Designing an antibody Fv against a KTSC domain-containing protein

A histidine on a short helix lies amid the site considered here, on a KTSC domain-containing protein from Pseudomonadota. All structures and outcomes below come from computed predictions of the interface, not from measurements of affinity.

Target sequence: MDRNAISSSNIVSAGYDAGSETLELEFKDGAVYQYYNVGSHLYEQFLAAPSKGQFFHIYIKNAVPFSRV

Starting design: VH: QVQLVQSGAEVKKPGASVKVSCKASGYTFTSHRISWVRQAPGQGIEWMGWIIPLTGKTNYAQKVQGRVTMTTDRSTSTAYMDLRSLRSDDTAVYYCAREGLDENDDDGEGTGLDVWGQGTTVTVSS VL: DVVMTQSPLSLPVTLGQPASISCRSSQSFSGRPIKTDLNWFQQRPGQSPRRLIYKISDRASGVPDRFSGSGSGTDFTLKISRVEAEDVGFYYCMQFEFLPYTFGGGTKVEIK

The prefixes H: and L: mark the binder's heavy and light chains, each numbered sequentially; unprefixed residues belong to the target. Each variant is built on and compared with the incumbent, the best design so far.

Problem: What does H:I34L + L:T36R do to the starting design?

Solution: The modelled interaction gets much weaker, and the starting design stays. Neither original residue, in CDR-H1 and CDR-L1 respectively, holds a steady target contact, and the variant cannot be placed reliably. The contacts offer no explanation.

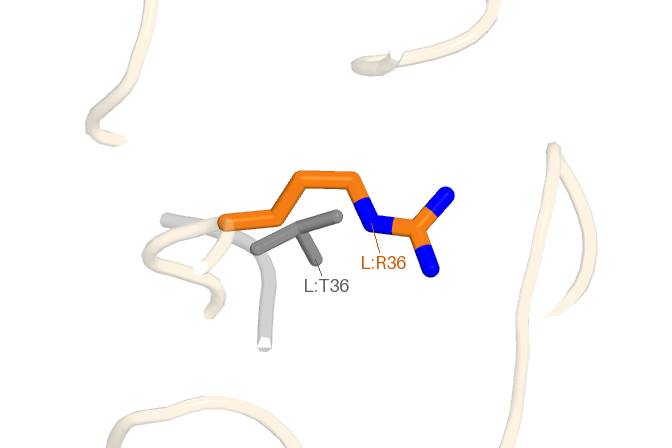
L:T36R has no target residue near enough to draw; close-ups show old side chains in gray, new ones in orange and target residues in blue. In every panel, a dashed line is a polar contact in that particular model; the description keeps to bonds found in a majority of the models.

Problem: How does H:L101F + L:G31D fare?

Solution: It is predicted to improve binding and becomes the incumbent. In CDR-H3, H:Leu101 rests on Gln54, whereas the broader phenylalanine also covers His57 and Ile58 along the helix. In CDR-L1, L:Gly31 only grazes Asp29, while aspartate forms a salt bridge with Arg68 and a backbone hydrogen bond to Tyr33. Either change could account for the gain.

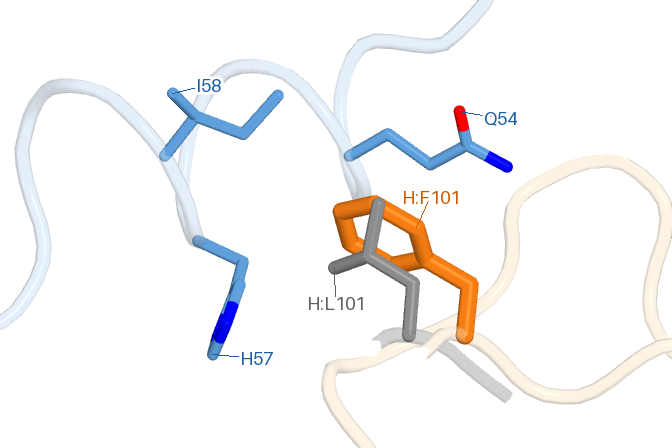
H:L101F is shown with Gln54, His57 and Ile58.

Problem: What follows from H:R33L + H:D107Y + L:D37E?

Solution: Predicted binding is severely impaired, so the incumbent stays. H:Arg33 in CDR-H1 had hydrogen-bonded to the backbone of His57 and Lys61, and L:Asp37 in CDR-L1 had paired with Lys61. H:Asp107 in CDR-H3 had bonded to Ser8, Ser51 and the backbone of Ser9, Lys52 and Gly53. No dependable pose remains, plausibly because these polar anchors are disturbed together.

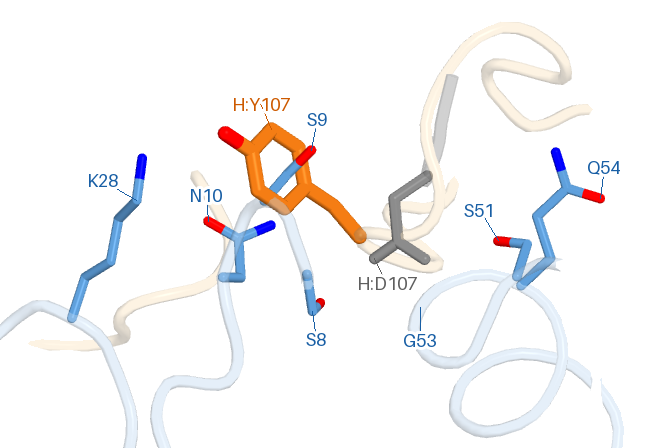
H:D107Y, overlaid on the earlier pose, is shown with Ser8, Ser9, Asn10, Lys28, Ser51, Gly53 and Gln54.

Problem: What is the effect of H:L54N + L:I34G?

Solution: The modelled interaction gets stronger, making this the incumbent. H:Leu54 in CDR-H2 hardly reaches Tyr59, but asparagine both packs against it and hydrogen-bonds to it, suiting a side chain that is part ring, part hydroxyl. Trimming L:Ile34 in CDR-L1 gives up only a faint touch on Asn10, though it may also contribute.

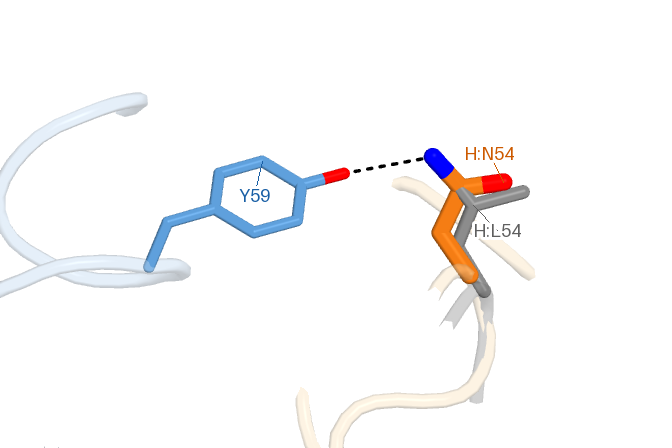
H:L54N is shown with Tyr59.

Problem: How does H:N54L + H:F101L compare?

Solution: The modelled interaction gets far weaker, and the incumbent holds. H:Leu54 packs against Tyr59 but cannot supply asparagine's hydrogen bond. H:Leu101 keeps Gln54 and Ile58 while losing His57. This variant alone cannot apportion the loss.

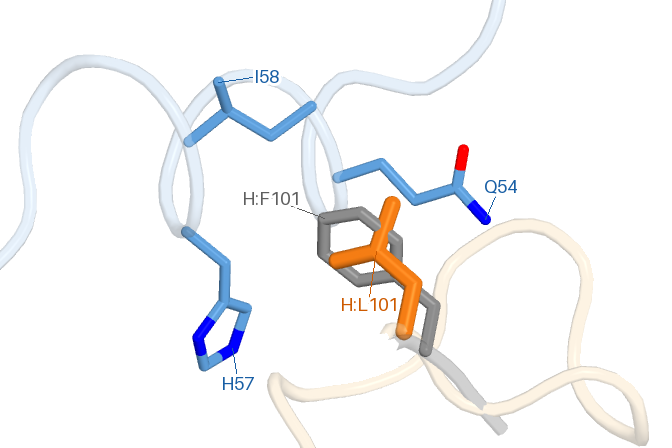
H:F101L is shown with Gln54, His57 and Ile58.

Problem: What about H:F101L + H:E109G?

Solution: Predicted binding is essentially unchanged, and the incumbent stays. H:Leu101 again loses His57, while H:109 in CDR-H3 trades a slight touch on Asn10 for one on His57. Unless glycine compensates, this suggests that losing H:Asn54 drove much of the previous drop.

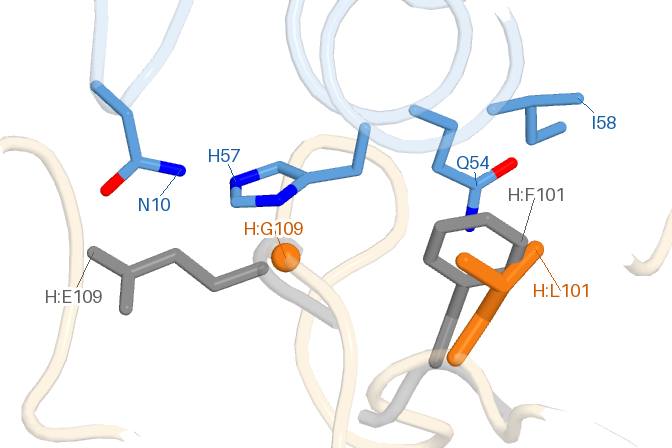
H:F101L + H:E109G is shown with Asn10, Gln54, His57 and Ile58.

Problem: What does H:K57L + H:D106Q do?

Solution: It is predicted to impair binding and is set aside. H:Lys57 in CDR-H2 packs against Ala63 and hydrogen-bonds to its backbone; leucine has no side-chain donor and scarcely reaches it. In CDR-H3, H:Gln106 lacks the aspartate's backbone bond to Gln54. Both losses may matter.

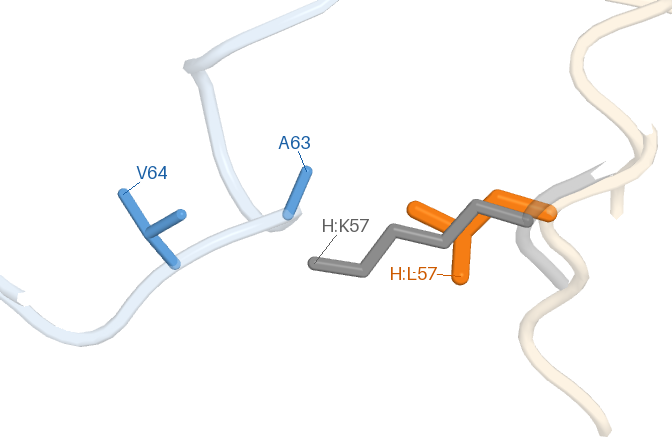
H:K57L is shown with Ala63 and Val64.

Problem: How does H:T55I + L:F96Y + L:E97V fare?

Solution: The modelled interaction gets stronger, and this variant takes over as incumbent. H:Ile55 in CDR-H2 packs against Tyr59 as threonine did, with a more hydrophobic surface. In CDR-L3, L:96 still just brushes Asn62, while L:97 exchanges a salt bridge with Lys61 for a backbone bond to Asn62. L:Arg32 also gains a backbone bond to Tyr33. No single change can be credited.

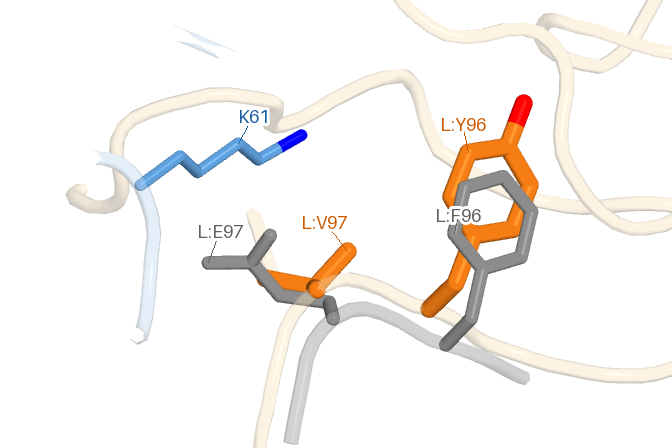
L:E97V + L:F96Y is shown with Lys61.

Problem: What follows from H:I52N + H:G108V?

Solution: The modelled interaction gets much weaker, so neither change is kept. H:Ile52 in CDR-H2 packs against Ile58 and Tyr59, a hydrophobic patch that asparagine only skims. In CDR-H3, H:Val108 reaches Asn10, Ile11, Phe27, Gly53 and Phe56, where glycine made little contact. However, H:Asp107 loses Ser8 and H:Glu99 loses its hydrogen bond to His57, suggesting that the added bulk displaces the loop.

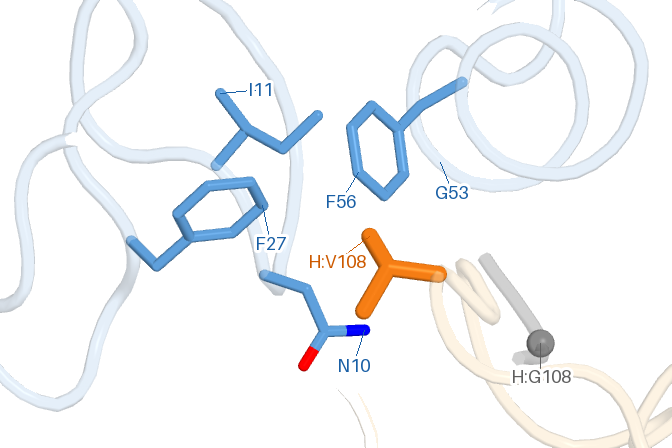
H:G108V is shown with Asn10, Ile11, Phe27, Gly53 and Phe56, the old binder overlaid on the new pose.

Problem: What is the effect of H:D106E + L:L99K?

Solution: Predicted binding is impaired, leaving the incumbent in place. H:Glu106 adds a backbone bond to Ser51, which aspartate only grazed. But L:Lys99 in CDR-L3 gives up leucine's packing against Asn62, and H:Asn54 loses its packing on Tyr59. The lost packing may outweigh the gains.

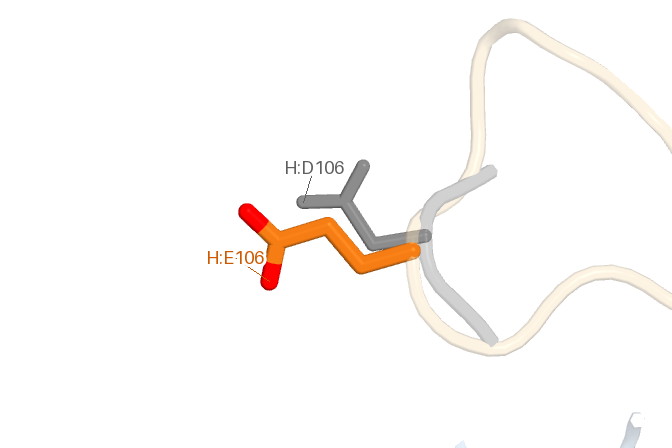
H:D106E is shown with no target residue near enough to draw.

Problem: How does H:E109D + L:P33M compare?

Solution: It is predicted to impair binding greatly and is dropped. H:Asp109 preserves the hydrogen bond that glutamate now makes to Asn10. In CDR-L1, L:Pro33 sits on Tyr33 and Phe66, whereas methionine moves to Asn10 and Phe27. The salt bridges from L:Asp31 to Arg68 and L:Lys35 to Asp29 vanish, so proline's rigidity may hold this loop in register.

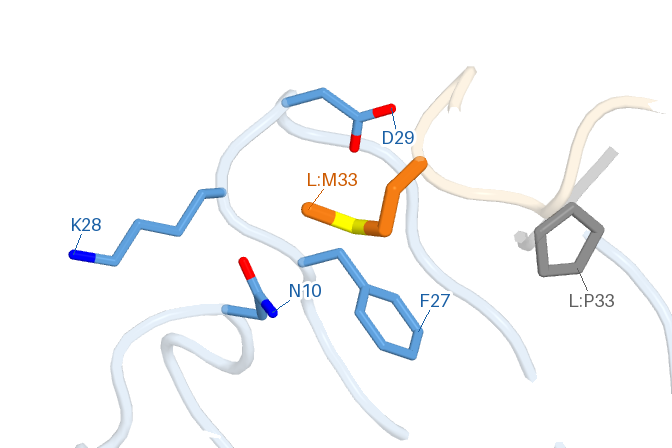
L:P33M is shown with Asn10, Phe27, Lys28 and Asp29, the old binder overlaid on the new pose.

Problem: What does H:F101W + H:G108S do?

Solution: The modelled interaction gets weaker, and the incumbent remains. Tryptophan keeps Gln54 and Ile58 but misses His57 despite its size. H:Ser108, like glycine, makes only glancing contact. As leucine at H:101 lost His57 without a net penalty earlier, the contacts do not settle the cause.

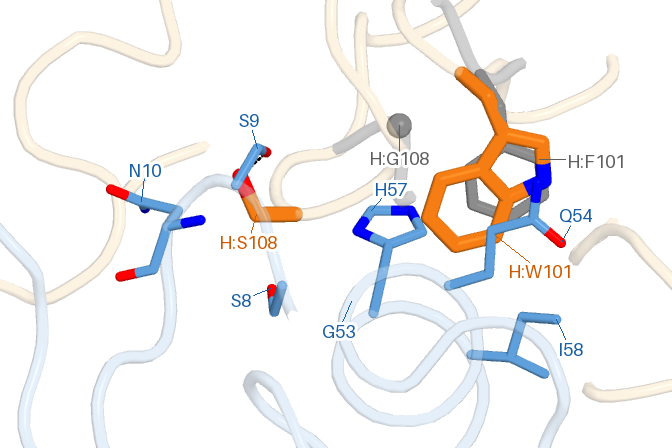
H:F101W + H:G108S is shown with Ser8, Ser9, Asn10, Gly53, Gln54, His57 and Ile58.

Problem: What about H:N59R + L:L99V?

Solution: The modelled interaction stays about level, so the incumbent is retained. H:Arg59 in CDR-H2 hydrogen-bonds to the backbone of Asn62, which the shorter asparagine hardly touched. L:Val99 packs against Asn62 as leucine did. An extra bond need not bring a net gain.

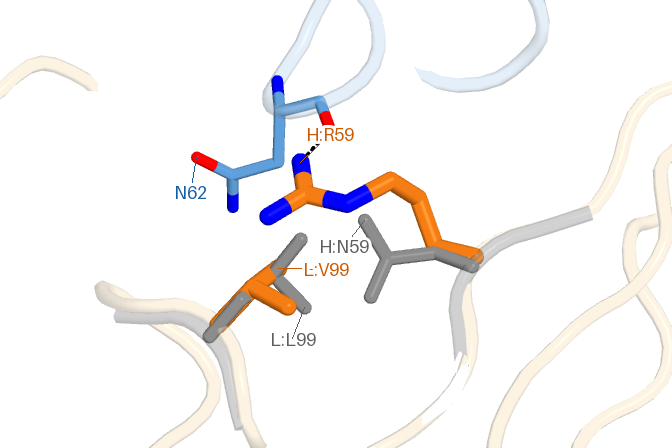
L:L99V + H:N59R is shown with Asn62.

Problem: What follows from H:F101L + H:G108L?

Solution: Binding is predicted to be impaired, and the variant is set aside. H:Leu101 keeps His57 and Ile58 but loses Gln54. H:Leu108 newly packs against Phe27 and Phe56 and makes a backbone bond to Lys61. As with valine there, H:Asp107 loses Ser8 and H:Glu99 loses His57, again suggesting a displaced loop.

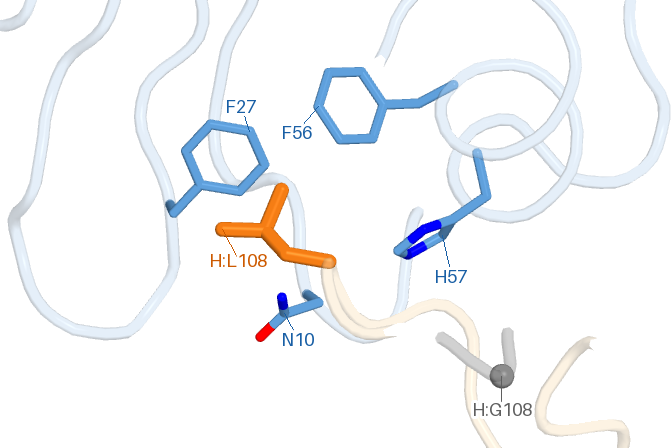
H:G108L is shown with Asn10, Phe27, Phe56 and His57, the old binder overlaid on the new pose.

Problem: How does H:G110T + L:S30N + L:G34D fare?

Solution: The modelled interaction gets weaker, so the incumbent stands. H:Thr110 in CDR-H3 packs against His57 and L:Asp34 pairs with Lys61, where the glycines made only light contact. In CDR-L1, L:Asn30 loses serine's faint touch on Arg68. Bonds from H:Glu99 to His57 and L:Arg32 to Tyr33 disappear, perhaps because filling the glycine positions reshapes the loops.

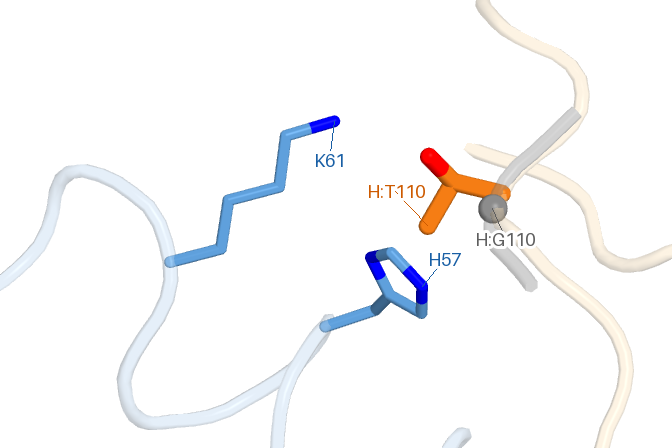
H:G110T is shown with His57 and Lys61.

Problem: What is the effect of H:D107Y + L:Y96R?

Solution: Predicted binding is sharply impaired, and both changes are discarded. H:Tyr107 makes backbone bonds to Ser9 and Asn10 but abandons Ser8, Ser51, Lys52 and Gly53, and H:Asp105 loses Ser9. L:Arg96 remains marginal, as tyrosine was. A bulky ring probably cannot replace a compact carboxylate among these hydroxyls and backbone amides.

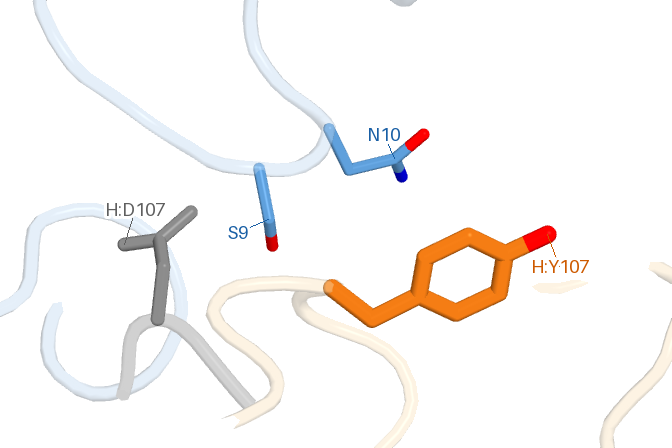
H:D107Y is shown with Ser9 and Asn10, the old binder overlaid on the new pose.

Problem: How does L:D31S + L:D37G compare?

Solution: It is predicted to impair binding, and the incumbent stays. L:Ser31 keeps the backbone bond to Tyr33 but loses the salt bridge with Arg68, while L:Gly37 loses the one with Lys61. CDR-H3 contacts shift too. Charge pairing probably matters, though the two acids are not tested separately.

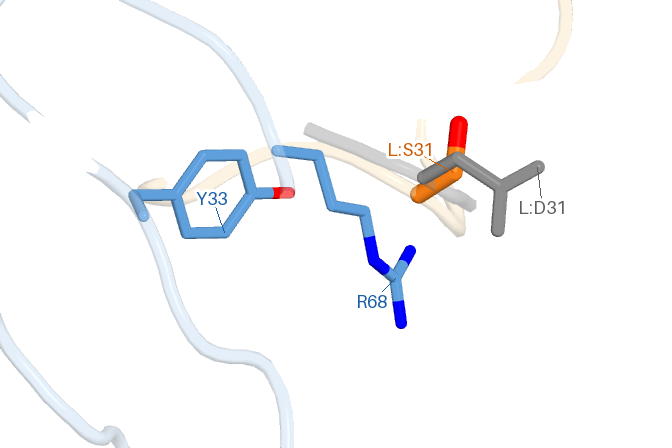
L:D31S is shown with Tyr33 and Arg68.

Problem: What does H:R33N + L:K35H do?

Solution: The modelled interaction gets far weaker, and the incumbent holds. H:Arg33 hydrogen-bonds to the backbone of His57, Ile58 and Lys61, whereas asparagine just brushes Ile58. In CDR-L1, L:His35 loses lysine's salt bridge with Asp29. Both replacements probably lack the necessary reach and charge.

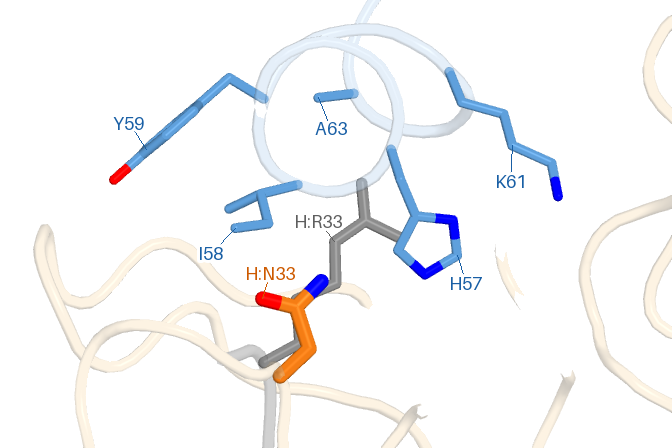
H:R33N is shown with His57, Ile58, Tyr59, Lys61 and Ala63.

The best design overall carries H:L54N + H:T55I + H:L101F + L:G31D + L:I34G + L:F96Y + L:E97V. Its interface is confidently modelled, and its predicted binding is far stronger than that of the starting design.

Final design: VH: QVQLVQSGAEVKKPGASVKVSCKASGYTFTSHRISWVRQAPGQGIEWMGWIIPNIGKTNYAQKVQGRVTMTTDRSTSTAYMDLRSLRSDDTAVYYCAREGFDENDDDGEGTGLDVWGQGTTVTVSS VL: DVVMTQSPLSLPVTLGQPASISCRSSQSFSDRPGKTDLNWFQQRPGQSPRRLIYKISDRASGVPDRFSGSGSGTDFTLKISRVEAEDVGFYYCMQYVFLPYTFGGGTKVEIK

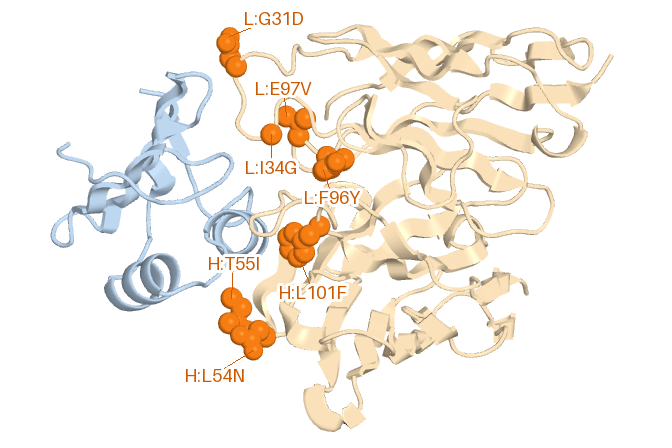
The final complex is shown with the target in pale blue, the binder in pale orange and side chains differing from the start as orange spheres.

What does this target want from a binder? With the caution that changes are tested in groups, the predictions favor polar anchors aimed at its backbone: arginine at H:33 for His57, Ile58 and Lys61, lysine at H:57 for Ala63, and aspartate at H:107 among Ser8, Ser51 and Gly53. Around Ile58 and Tyr59 they favor hydrophobic residues at H:52 and H:55, a hydrogen-bonding asparagine at H:54, and phenylalanine at H:101, where leucine can be tolerated.

On the light chain, they favor acids at L:31 and L:37 facing Arg68 and Lys61, lysine at L:35 facing Asp29, proline at L:33 against Tyr33 and Phe66, and leucine or valine at L:99 against Asn62. They disfavor removing these anchors or adding bulk at H:107 and H:108, where new contacts repeatedly come at the expense of existing hydrogen bonds.